# Mutating a minibinder against a Corallococcus SMI1/KNR4 family protein

Target, the SMI1/KNR4 family protein: MAHFQDLTPCSYVREWEPSSLAVGWLERGHAYPQGTVDEKFFKALLRLCGNPWQPPVAFAGIHVCSLCQFAGRLAGTSYFGAGGAAGNANVFIPGETKVFIAPTMIVHYIDAHGYVPPMEFQEAVLKCPEMRSMPYLKAIRALGFSLRVTEPLNPL

Starting binder, 65 residues: SEEARRRIRRHRRLMRRYPELVADAREEIEEKIERLERGDPEEVRDVFEFLDDYFDMLLRFYGLQ

The two are predicted to dock like this:
């Protein structure tokens, strides 16, 4: 799994870099803010990550938790069910100037490892329209995010 | 143009075929189609691109055409 410092361009897909900020791309050996988050934020994030919109790109891998001692590959299943996106999806949250991009594994990082995302991400999650709604599409397009990626993702 | 009318007919067909899928956004979709029918050349491309993005987002997710 790739590591990106919070609030830096998300280069997981090259086309995302100009209009995005990475959040929650954690990896063992890299420090991250720790604490607790408000329950309203966590529930809102969980809802958005449960069935996130994805751009039309092909993914070639899954996100595995490197912070877990055991079962890091299965870390996300407890939040999204047995067939859920256990670290194999991303969530795209419109911010004020850029789109925040986080792996859906972020829910596990918060709940199991005490990760505290940046406040501007937390505020954006609380304001985020319903996934795939008209207001959601308007927000994403207004930030100049590329909805039509023609290149495949970098292989893992 | 003929291409524009064809695309408008496709959007209207999708709304009839999947009424529940677009129910929450129906009024705004119809407003945008009416703007296309009035033919403001400066708005036409942006409105078409928006509607295409919207339907692509929904149909791709549900595996529809």
């Amino acid at each position: 799994m790739a590591h990106f410092q919070d609030l830096t361009p998300c280069s997981y897909v090259r086309e995302w870099e100009p209009s995005s900020l990475a959040v929650g791309w954690l990896e063992r050996g890299h420090a991250y803010p720790q604490g607790t988050v408000d329950e309203k934020f966590f529930k809102a994030l969980l809802r958005l990550c449960g069935n996130p919109w994805q751009p039309p790109v092909a993914f070639a891998g899954i996100h595995v938790c490197s912070l877990c001692q055991f079962a890091g590959r299965l870390a996300g299943t407890s939040y999204f069910g047995a067939g859920g996106a256990a670290g194999n999806a991303n969530v795209f949250i419109p911010g004020e100037t850029k789109v925040f991009i986080a792996p859906t594994m972020i829910v596990h990082y918060i709940d199991a490892h005490g990760y505290v995302p940046p406040m501007e991400f937390q505020e954006a999650v609380l304001k985020c329209p319903e996934m795939r709604s008209m207001p959601y599409l308007k927000a994403i397009r207004a930030l100049g995010f590329s909805l039509r990626v023609t290149e495949p993702l970098n292989p893992l | 143009s003929e291409e524009a009318r064809r695309r408008i007919r496709r959007h209207r067909r999708l709304m009839r075929r999947y009424p529940e899928l677009v129910a929450d956004a129906r009024e705004e979709i119809e407003e945008k189609i009416e703007r296309l029918e009035r033919g403001d050349p400066e708005e036409v491309r942006d409105v078409f691109e928006f509607l295409d993005d919207y339907f692509d987002m929904l149909l791709r997710f549900y595996g529809l055409q």

The site centers on a target helix bearing hydrophobic Met134 and Leu137 beside positive Lys138 and Arg141, with Arg132 and Arg148 in flanking loops. The binder covers it mainly with helix 3, helped by helix 2 and an adjoining loop. All structures and outcomes here are computed predictions, not laboratory measurements. Every mutation is made in the binder, on the best design so far.

## 1. Phe50→Leu

Q: What does Phe50→Leu do to affinity for the target?

A: It raises predicted affinity and is kept. In helix 3, both side chains nestle against target Met134, Leu137, Lys138 and Arg141. The partners are unchanged, so the smaller, still hydrophobic leucine may simply fit better.

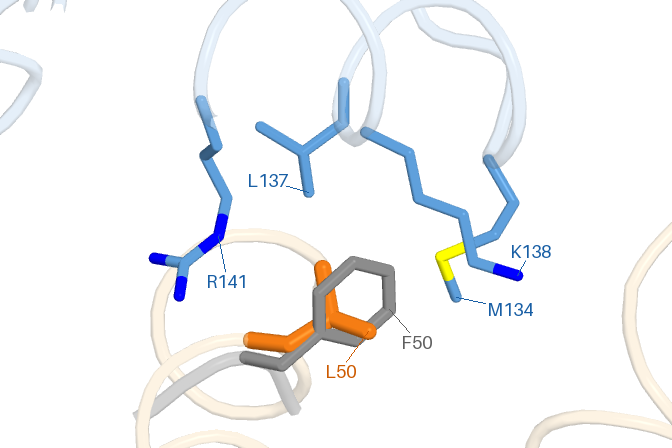
Phe50→Leu, with the old side chain gray, the new one orange, and target Met134, Leu137, Lys138 and Arg141 blue. Only one of the repeated predictions is pictured each time, with dashes for its possible hydrogen bonds; the discussion ignores those that don't recur across predictions.

## 2. Phe61→Lys

Q: Does Phe61→Lys weaken or strengthen the association?

A: It weakens the modelled association and is dropped. The helix 3 phenylalanine rests on target Asn51 and Arg132. Lysine loses the asparagine contact and brings a positive charge near the arginine, probably causing repulsion.

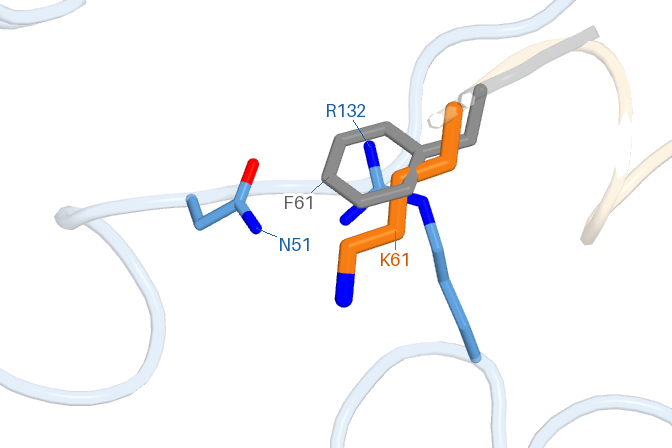
Phe61→Lys beside target Asn51 and Arg132.

## 3. Ser1→Asn, Asp53→Glu, Tyr54→Phe

Q: Which binds more tightly, the variant with Ser1→Asn, Asp53→Glu and Tyr54→Phe, or the best design so far?

A: The best design so far is predicted to, and it stays. In helix 3, Glu53 keeps aspartate's salt bridge to target Arg141, but loses the bridge to Arg148 and the contact with Leu147. Binder position 54 still touches target Met134 and Leu137, while position 1 has no lasting contact either way. The lost bridge may matter, but the effects are not separated.

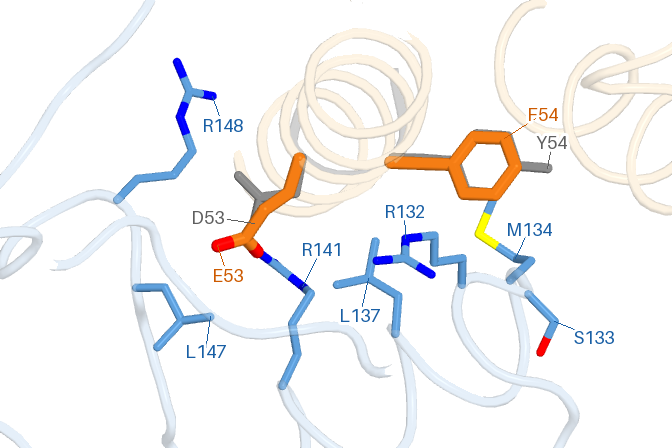
Asp53→Glu and Tyr54→Phe among target Met134, Leu137, Arg141, Leu147 and Arg148.

## 4. Lys32→Glu

Q: Should Lys32→Glu be welcome or a worry?

A: A worry: binding is predicted to worsen, so lysine stays. In helix 2, glutamate turns a like-charge pairing with target Lys138 into a salt bridge. However, binder Glu28 loses its own bridge to that lysine while gaining contact with target Met134. The two acids seem to compete for one partner.

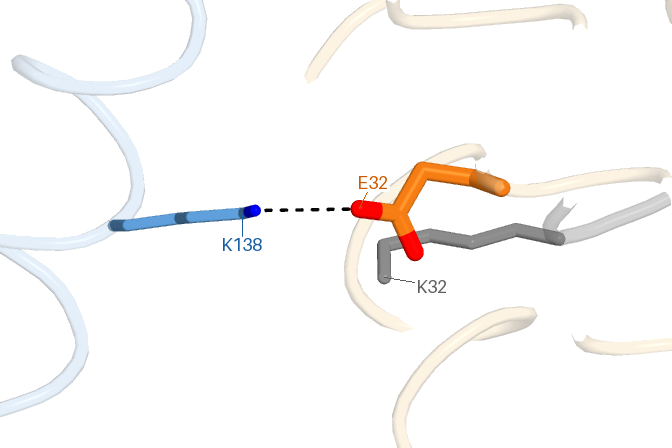
Lys32→Glu next to target Lys138.

## 5. Glu49→Phe, Asp53→Ser, Asp56→Leu

Q: With Glu49→Phe, Asp53→Ser and Asp56→Leu, does the design bind better or less well?

A: Far less well, by prediction, and the variant is discarded. It cannot be placed reliably on the target. Of these helix 3 acids, Glu49 only grazes the target and Asp56 has no consistent partner, whereas Asp53 bridges target Arg141 and Arg148. Losing that charge is the likeliest cause, though unproven.

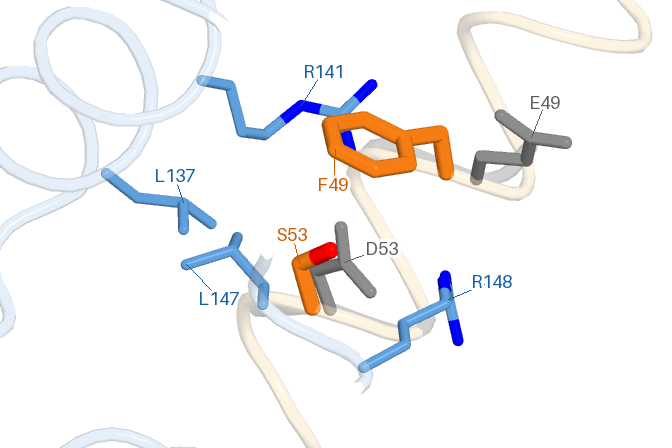
Asp53→Ser and Glu49→Phe, laid onto the earlier design's pose, with target Leu137, Arg141, Leu147 and Arg148.

## 6. Leu51→Val, Asp53→Pro, Asp56→Arg

Q: Does binding get worse or better with Leu51→Val, Asp53→Pro and Asp56→Arg?

A: Much worse in the model, so none is kept. No dependable arrangement emerges. Binder Leu51 only brushes target Met134, so suspicion falls elsewhere: proline removes the salt-bridging Asp53 and may distort helix 3, while arginine adds positive charge near a positive site.

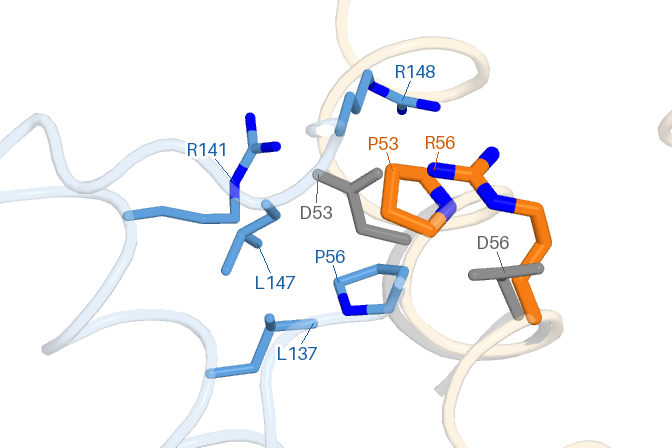
Asp53→Pro and Asp56→Arg, laid onto the earlier design's pose, with target Pro56, Leu137, Arg141, Leu147 and Arg148.

## 7. Asp24→Glu, Glu49→Asp, Leu58→Lys

Q: What do Asp24→Glu, Glu49→Asp and Leu58→Lys do to affinity?

A: They raise computed affinity greatly, and all are carried forward. In the binder's loop, Asp24 sits near like-charged target Glu130; the longer glutamate instead meets target Ser133 and hydrogen-bonds to the Met134 backbone. In helix 3, Lys58 hydrogen-bonds to the backbone of target Arg132, which leucine hardly reaches. Binder Ile29 also gains contact with target Met134, while position 49 stays marginal. The new hydrogen bonds plausibly explain the gain, but no single mutation can claim it.

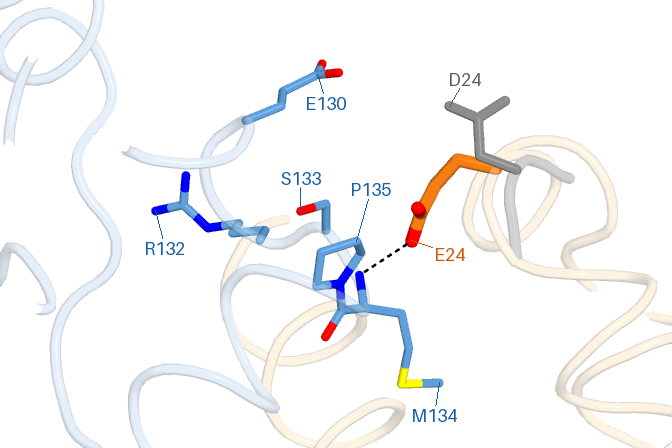
Asp24→Glu near target Glu130, Ser133 and Met134.

## 8. Lys58→Asp

Q: Does Lys58→Asp weaken or strengthen the association?

A: It sharply weakens the predicted association, so lysine stays. The complex is too uncertain to show new contacts. Aspartate cannot donate lysine's hydrogen bond to the backbone of target Arg132, which may explain the loss.

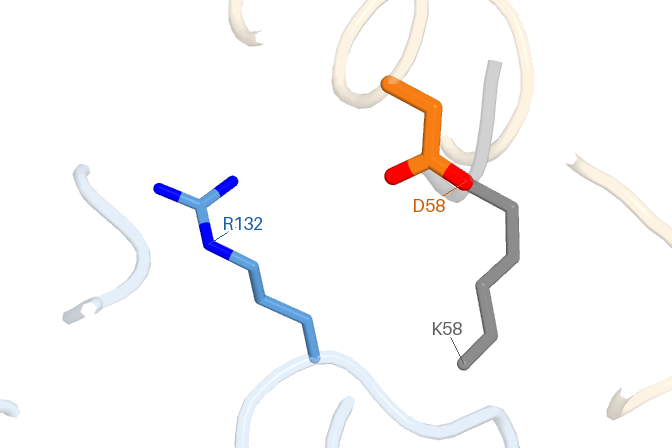
Lys58→Asp beside target Arg132.

## 9. Glu24→Leu

Q: Which binds more tightly, the Glu24→Leu variant or the best design so far?

A: The best design so far, by a wide predicted margin, so glutamate stays. Leucine loses the loop's contact with target Ser133 and its hydrogen bond to the Met134 backbone, finding no stable substitute. This position appears to need a hydrogen-bond acceptor.

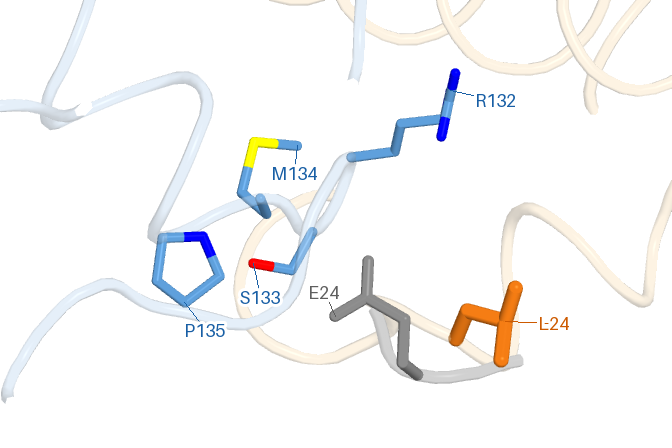
Glu24→Leu with target Arg132, Ser133, Met134 and Pro135.

## 10. Tyr54→Phe

Q: Is Tyr54→Phe alone good or bad news for binding?

A: Bad news: binding is expected to worsen, and tyrosine stays. Both rings lie against target Met134 and Leu137. Yet binder Glu24 and Ala25 lose their hold on the target's Ser133–Met134 stretch, while binder Glu28 settles against target Met134 and Lys138. The hydroxyl may help position the binder's loop indirectly.

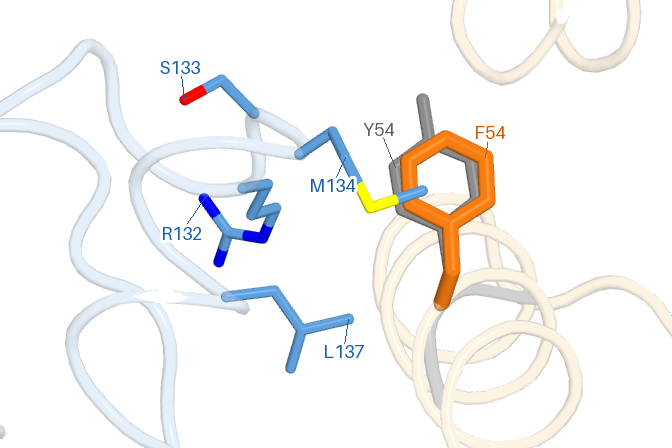
Tyr54→Phe with target Arg132, Ser133, Met134 and Leu137.

## 11. Phe61→Glu

Q: Does the Phe61→Glu variant bind better or less well than the best design so far?

A: Far less well, as modelled, and it is dropped. Glutamate forms a salt bridge with target Arg132 but gives up Asn51, and binder Glu24 and Ala25 lose their contacts too. Since both charges fare poorly here, aromatic packing probably matters more than charge pairing.

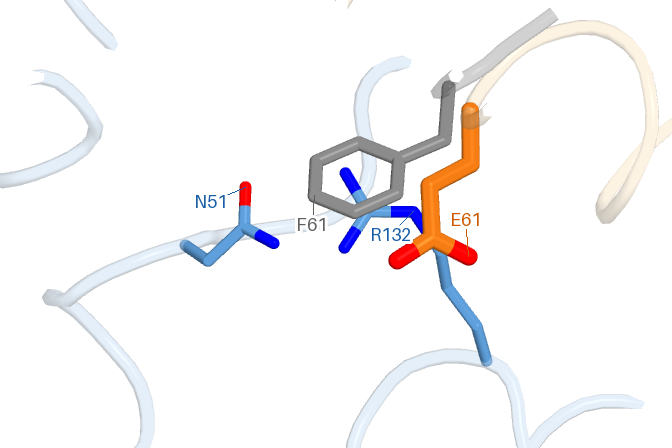
Phe61→Glu beside target Asn51 and Arg132.

## 12. Glu24→Asp, Lys58→Val, Phe61→Tyr

Q: Does binding get worse or better with Glu24→Asp, Lys58→Val and Phe61→Tyr?

A: Predicted binding gets much worse, and none is kept. Binder Tyr61 retains the ring's packing and adds a hydrogen bond to target Asn51. But positions 24 and 58 lose their bonds to the target backbone, and binder Ile29 leaves target Met134. Aspartate is presumably too short, and valine's side chain has no donor. Tyrosine's own effect remains unknown.

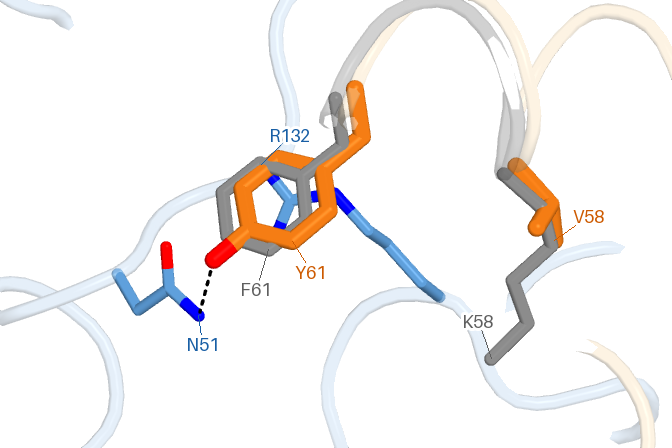
Phe61→Tyr and Lys58→Val with target Asn51 and Arg132.

## 13. Val44→Leu

Q: What does Val44→Leu do to affinity?

A: It raises predicted affinity and is kept. Neither side chain at this loop position holds the target, but binder Glu42, Arg45 and Phe48 now gather against target Leu156. The larger leucine may act indirectly by repositioning its neighbors.

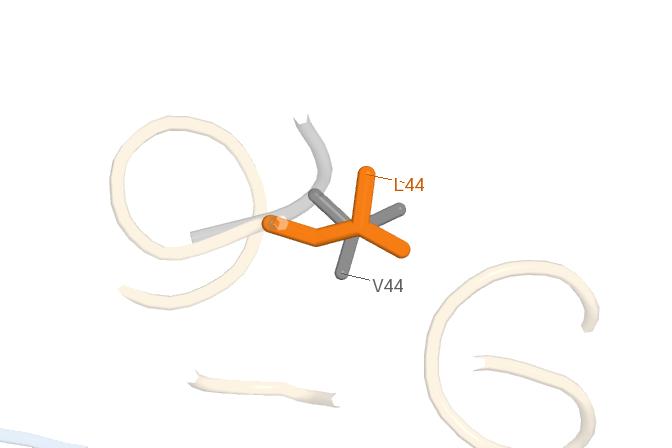
Val44→Leu, with no target residue close enough to be drawn.

## 14. Asp56→Glu

Q: Does Asp56→Glu weaken or strengthen the association?

A: Neither: computed binding is about the same, and aspartate stays. This helix 3 residue goes from skimming target Arg148 to skimming Val149, suggesting a peripheral position where extra length matters little.

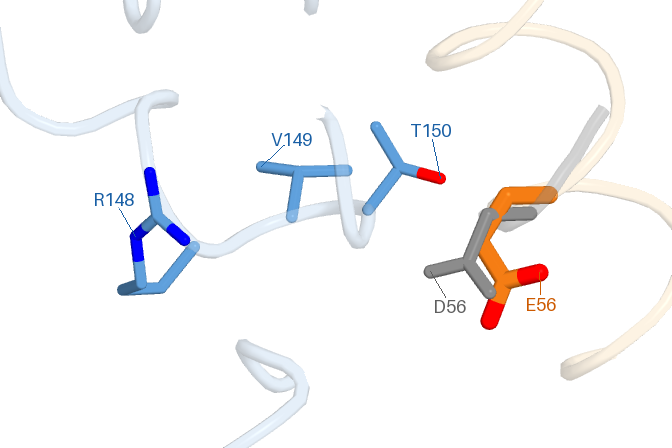
Asp56→Glu near target Arg148, Val149 and Thr150.

## 15. Leu50→Glu

Q: Which binds more tightly, the Leu50→Glu variant or the best design so far?

A: The prediction favors the best design so far, so leucine stays. Glutamate still touches target Lys138 and Arg141, without forming salt bridges, but loses Met134 and Leu137. Binder Glu42 also releases target Leu156. Covering the hydrophobic pair seems to be position 50's main job.

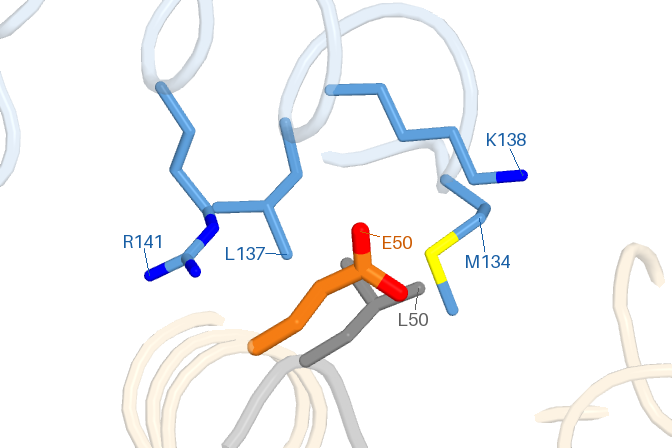
Leu50→Glu among target Met134, Leu137, Lys138 and Arg141.

## 16. Ala4→Phe, Glu28→Gln, Leu50→Trp

Q: Should Ala4→Phe, Glu28→Gln and Leu50→Trp be welcome or a worry?

A: A worry: predicted binding is far worse, and the variant is discarded. Its placement is unreliable. Beforehand, Ala4 in helix 1 scarcely meets target Leu156, binder Glu28 pairs with target Lys138, and binder Leu50 sits against the target helix. Tryptophan may be too bulky, and glutamine cannot form a salt bridge, but neither cause is isolated.

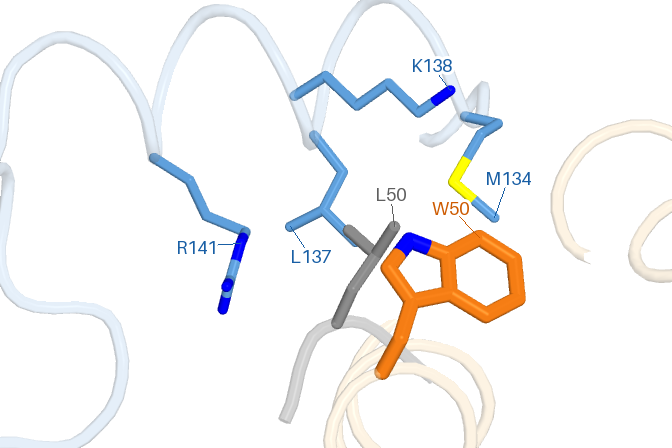
Leu50→Trp, laid onto the earlier design's pose, with target Met134, Leu137, Lys138 and Arg141.

## What this target wants

The best design overall is variant 13: SEEARRRIRRHRRLMRRYPELVAEAREEIEEKIERLERGDPEELRDVFDLLDDYFDMKLRFYGLQ

It carries Asp24→Glu, Val44→Leu, Glu49→Asp, Phe50→Leu and Leu58→Lys. It is predicted to bind far better than the start, with a confidently modelled interface.

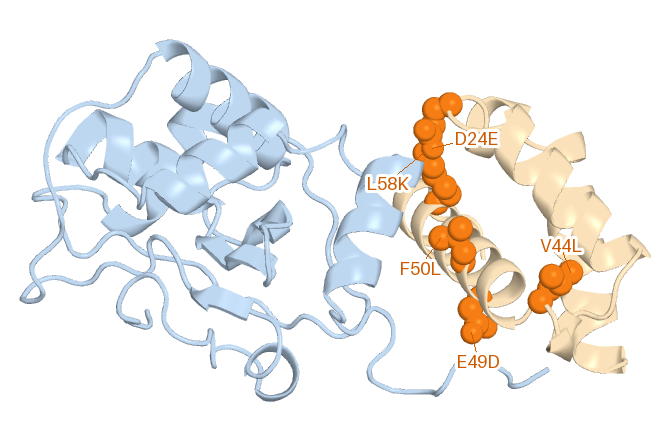
The final complex, with the target pale blue, the binder pale orange, and side chains that differ from the start as orange spheres.

The predictions favor hydrophobic cover of the target's Met134–Leu137 patch by binder Leu50, Tyr54 and Met57, with aromatic Phe61 against target Asn51 and Arg132. Around this core, they favor polar side chains with suitable reach: binder Glu24 and Lys58 bonding to the target backbone, Asp53 bridging target Arg141 and Arg148, and binder Glu28 pairing with target Lys138. Leucine at binder position 44 appears to help indirectly.

They disfavor glutamate at binder positions 32 and 50, either charge at 61, leucine at 24, aspartate at 58, and removing the Tyr54 hydroxyl. Replacing Asp53 also looks risky, though it is only tested in combination. A new salt bridge is no guarantee of better predicted binding when it displaces existing contacts.